Substitutions in a minibinder against a Mycobacteriaceae anti-sigma regulatory factor

The target is an anti-sigma regulatory factor from Mycobacteriaceae, or possibly one domain of it.

Target sequence: MNTPTELGFSSNGPADAQTVAEFRNAFAQWLRANFALDADRLSDVLLAVNEALTNSAEFAYVQAQQPGTMSVTARYDAADRRLVAMVSDQGLWLEKTPDGKPSTRGRGIELMRALSDRATIDRSASGTRVQLEFDDCRLVSHECYADSA

Starting binder sequence: SIYDEFDEIADKLEDLLKKYRNGEEVDLEEFKEVFEEDKRIRKELIKAVGKKKNVDLSNQKEHYFSSEFVLKRLEEEEKEKNQ

All structures and binding effects described here are predicted by computation, and none has been measured.

The first variant carries D11Q, in helix 1 of the binder, and its predicted effect is positive. D11 only grazes the target's A21 and R24, whereas Q11 hydrogen-bonds to target N25, probably helped by its greater length. The binder's E14 also gains a salt bridge with target R24, and its H63 gains packing against target E95 and a backbone hydrogen bond to R107. This becomes the best design so far.

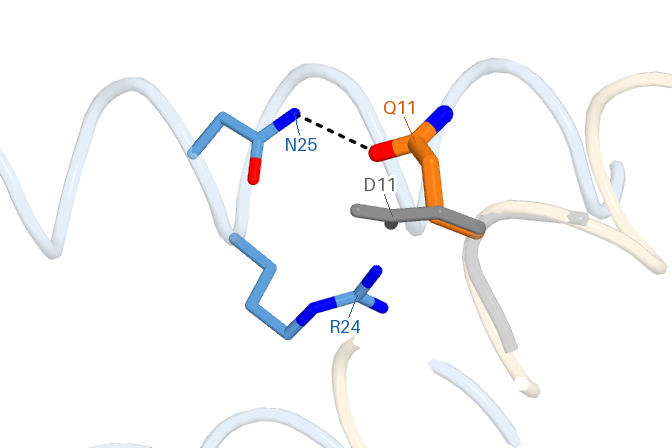
D11Q beside target R24 and N25, with the old binder laid onto the new pose, the old side chain in gray, the new one in orange and target residues in blue. The close-ups each come from a single predicted structure, whose polar contacts are dashed; the description keeps to bonds found in a majority of the models.

E14R, one turn further along helix 1, comes out level with the best design so far and is not kept. E14 lies against target A17 and A21 and pairs with R24. Arginine puts a like charge near R24, but packs against target A17, V20 and T54 and hydrogen-bonds to T54. With contacts also shifting elsewhere, gains and losses may cancel.

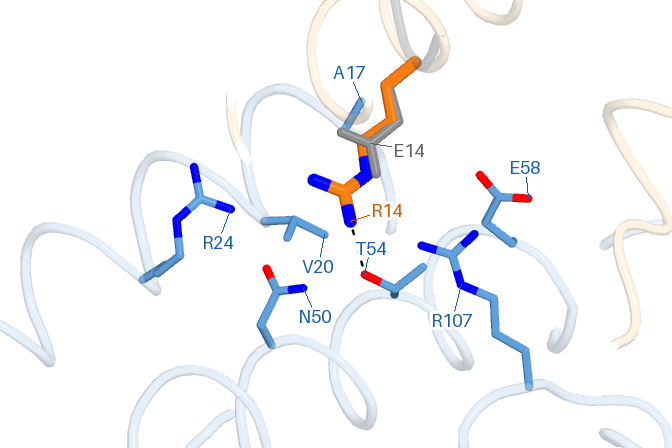
E14R with target A17, V20, R24 and T54 among the surrounding residues.

With E14Y, the design comes out behind in the prediction. Tyrosine still rests on target A21 but gives up A17 and the salt bridge to R24. Unlike arginine it finds no new partner, which likely explains the difference. E14 stays.

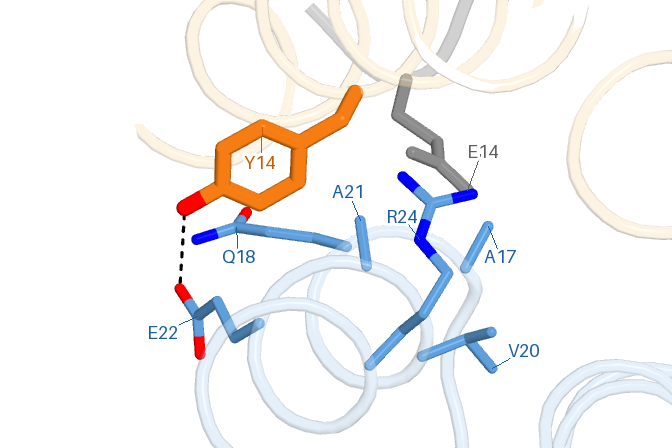
E14Y near target A17, A21 and R24.

R42E, in helix 2, has a strongly negative predicted effect and is dropped. R42 forms a salt bridge with target E51 and lies against target R107 despite their shared charge. Glutamate reverses the arrangement, pairing with R107 and placing its negative charge near E51. The result suggests that E51 is the more important charge to complement.

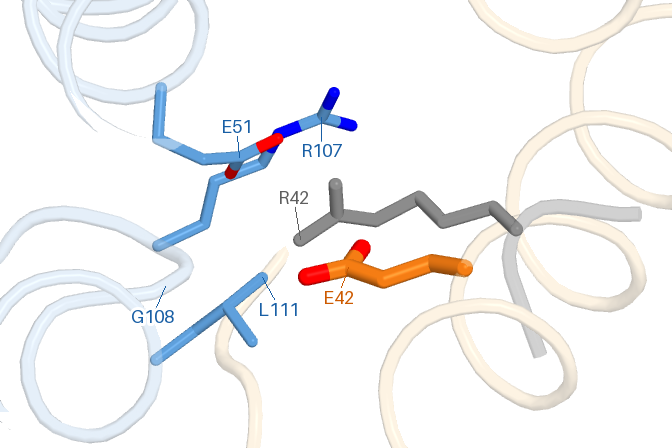
R42E with target E51, R107, G108 and L111.

K18S, in helix 1, comes out far ahead in the prediction. The lysine packs against target Q18, while serine makes only marginal contact with it, and binder H63 no longer rests on target E95. These contacts do not explain so large a gain. The best design so far now carries D11Q and K18S.

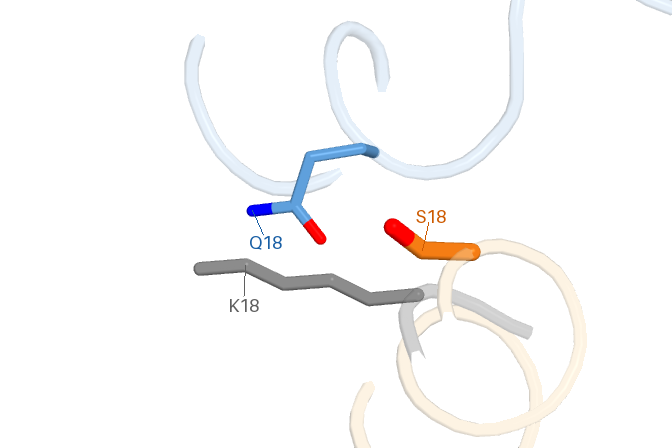
K18S next to target Q18.

R42D falls far behind in the prediction, so arginine stays. The short aspartate holds no stable contact with the target, forfeiting both the E51 salt bridge and the packing against R107. The binder's Q60 and H63 also lose their hydrogen bonds to target G108 and R107, respectively. As with glutamate, an acid seems a poor match for a position facing E51.

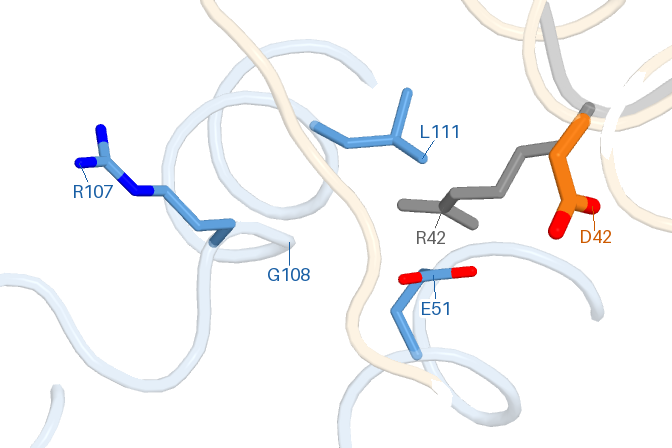
R42D with target E51, R107, G108 and L111.

The predicted effect of D7F, in helix 1, is positive. Aspartate makes a salt bridge with target R24, whereas the phenylalanine ring packs against R24, L46, L47 and N50. Covering this partly hydrophobic patch appears to be worth more than the charge pair. Nearby, binder Y3 trades its contact with target L46 for a hydrogen bond to D44, and binder F6 loses touch with target N50. D7F joins the best design so far.

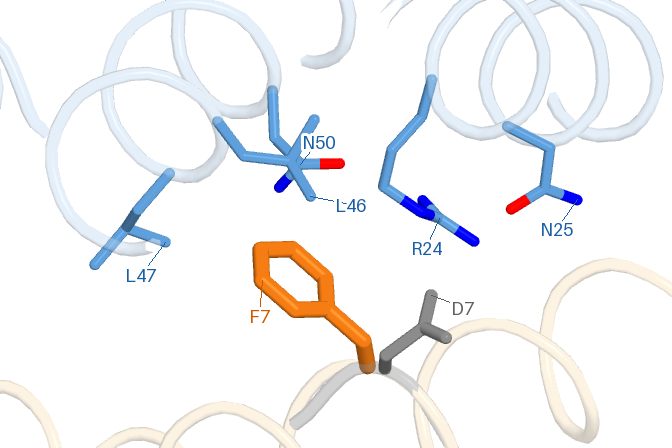
D7F with target R24, N25, L46, L47 and N50.

H63I, in the loop between helices 2 and 3, leaves the prediction about where it was and is not adopted. The backbone hydrogen bond to target R107 survives, as it needs no particular side chain. Isoleucine adds packing against target F59, while binder Q60 loses its hydrogen bond to the backbone of target I109.

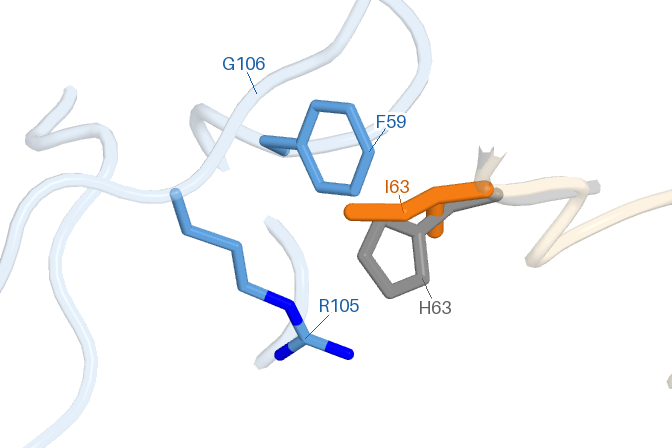
H63I with target F59, R105 and G106.

For R42K, the predicted effect is neutral. Lysine preserves the salt bridge with target E51 but does not pack against R107. Taken with the two acidic variants, this points to a positive charge that reaches E51 as the main requirement here. The best design so far keeps R42.

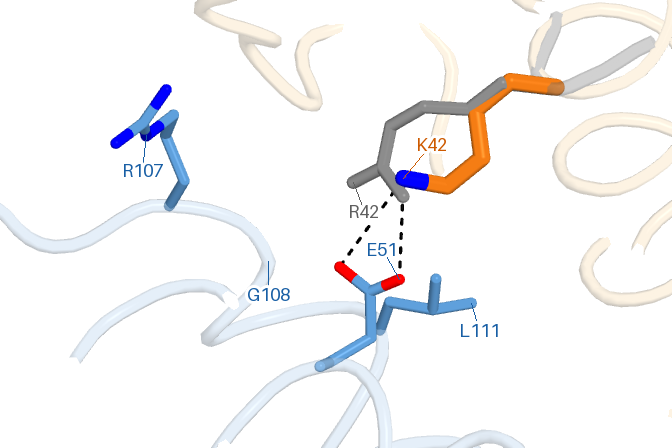
R42K with target E51, R107, G108 and L111.

L57G, in the loop after helix 2, has a large negative effect in the prediction and is discarded. Leucine sits against target E110 and A114. The glycine variant cannot be placed on the target with confidence, so its contacts are uncertain. Removing the side chain plausibly takes away an anchor and makes the loop more flexible.

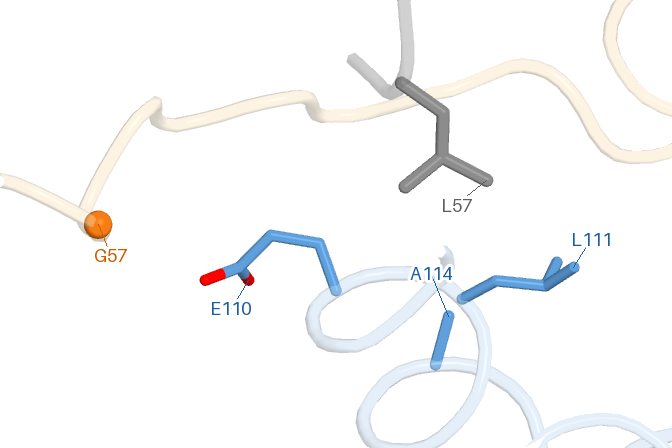
L57G laid onto the earlier design's pose, with target E110, L111 and A114.

E62Q, in the same loop, makes little predicted difference and is not carried forward. Glutamate only brushes target R107, and glutamine has no lasting contact with the target, so the charge here seems to contribute little.

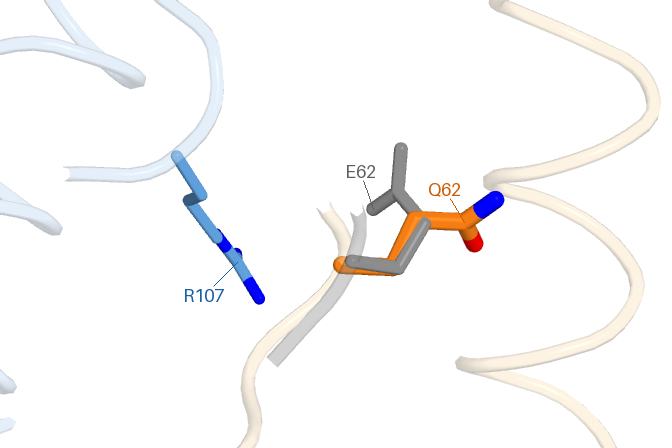
E62Q beside target R107.

E14K comes out far behind in the prediction and is set aside. Lysine keeps the contact with target A17 but loses A21 and the R24 salt bridge. The losses spread along helix 1: binder F7 parts from target L46, binder Q11 from target N25, and binder L17 from target A17. Charge reversal alone cannot be the reason, since arginine is tolerated. Lysine may fare worse because it lacks arginine's compensating contacts with target V20 and T54.

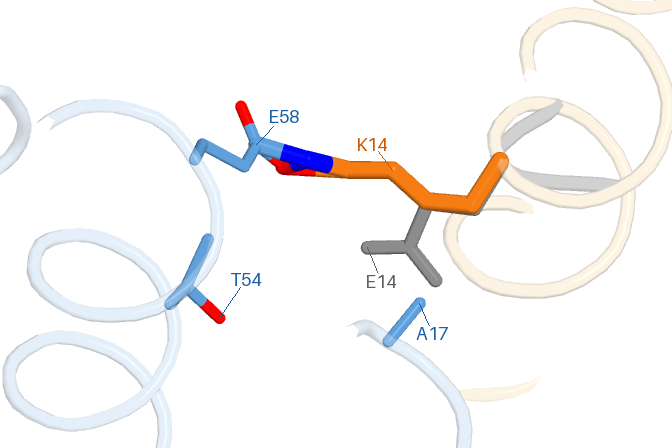
E14K with target A17, T54 and E58, the old binder laid onto the new pose.

E62W is roughly even with the best design so far and does not replace it. Where glutamate hardly reaches target R107, tryptophan hydrogen-bonds to target E51, and binder I46 picks up target L111. These additions may be offset by binder R42 losing its packing against R107 and binder Q60 its hydrogen bond to target I109.

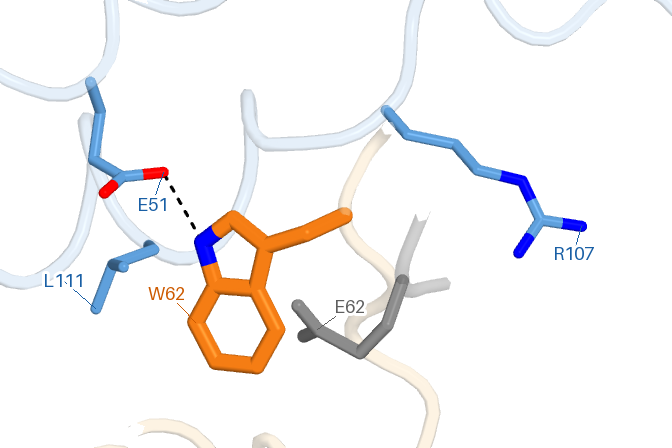
E62W with target E51, R107 and L111.

The predicted effect of F6Q, in helix 1, is strongly negative. The phenylalanine ring lies on target L47, whereas glutamine finds no consistent partner. A polar amide is presumably a poor substitute for an aromatic ring against leucine, and F6 is retained.

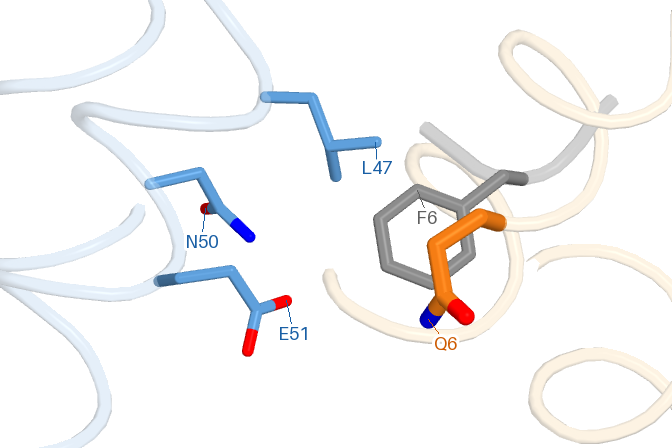
F6Q with target L47, N50 and E51.

F6L also lands far behind in the prediction and is not kept. Leucine is hydrophobic but scarcely reaches target L47. Further along the helix, binder Q11 loses its hydrogen bond to target N25, and binder E14 loses target A21 and R24. The size and shape of the ring therefore seem to matter, perhaps for seating the whole helix.

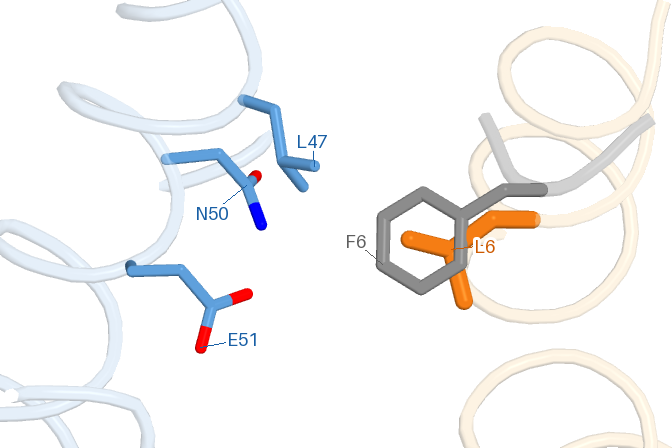
F6L with target L47, N50 and E51.

F7E has a negative predicted effect, so F7 remains. The ring's packing against target R24, L46, L47 and N50 shrinks to glancing contact with R24 and L46, and glutamate forms no salt bridge in return. This agrees with the inference from D7F that the patch suits a large nonpolar side chain better than an acid.

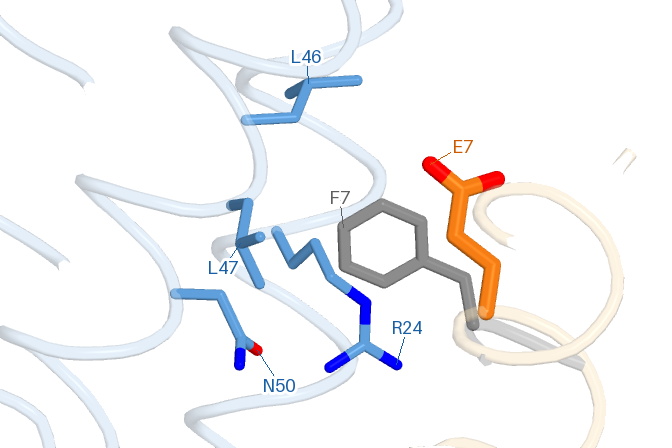
F7E with target R24, L46, L47 and N50.

With E62A the prediction is essentially unchanged, and E62 stays. Alanine, like glutamate, only skims target R107, with a few contacts shifting elsewhere. Since glutamine, tryptophan and alanine all fare alike, position 62 appears to bear little of the interface.

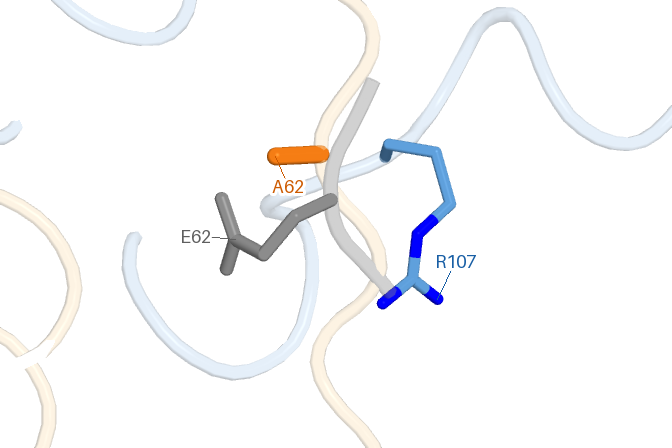
E62A beside target R107.

Y3N, near the start of helix 1, comes out level and is not adopted. Tyrosine packs against target S43 and L47 and hydrogen-bonds to D44. Asparagine instead rests against S43 and hydrogen-bonds to it, which seems to be an adequate exchange.

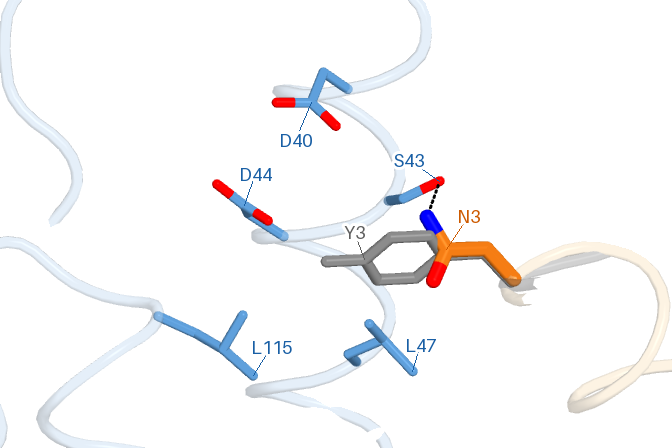
Y3N with target D40, S43, D44, L47 and L115.

The best design overall combines D7F, D11Q and K18S. It comes out far ahead of the start in the prediction, and its interface is modelled with confidence.

Final binder sequence: SIYDEFFEIAQKLEDLLSKYRNGEEVDLEEFKEVFEEDKRIRKELIKAVGKKKNVDLSNQKEHYFSSEFVLKRLEEEEKEKNQ

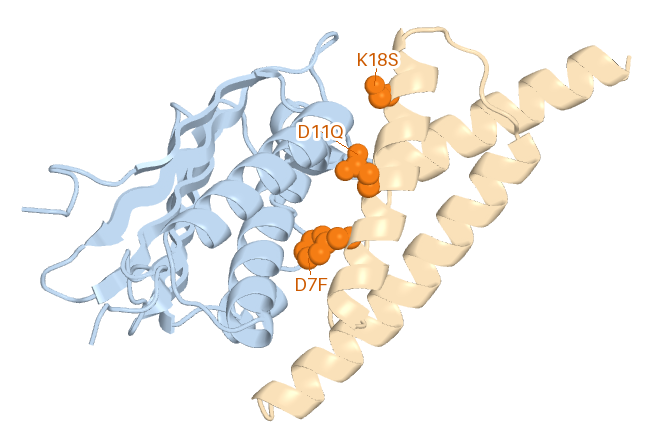
The whole final complex, with the target in pale blue, the binder in pale orange and the side chains that differ from the start as orange spheres.

Against this target, the predictions favor phenylalanine at binder positions 6 and 7, covering the surface around target L47. Further along helix 1 they favor Q11 for its hydrogen bond to target N25 and E14 for its salt bridge with target R24, although arginine at 14 does about as well through other contacts. Serine is much preferred to lysine at 18 and hydrogen-bonds to target Q18 in the final model, though the reason for the gain is unclear. Position 42 calls for arginine or lysine facing target E51, and position 57 for leucine against target E110 and A114. The final model also has binder V49 against target L111 and L115, and binder K52 and K53 paired with target D44, but no variant tests these.

The predictions disfavor acids at binder positions 7 and 42, glutamine or leucine at 6, lysine or tyrosine at 14, and glycine at 57. Positions 3, 62 and 63 tolerate the substitutions tried, with no clear gain or loss in predicted binding.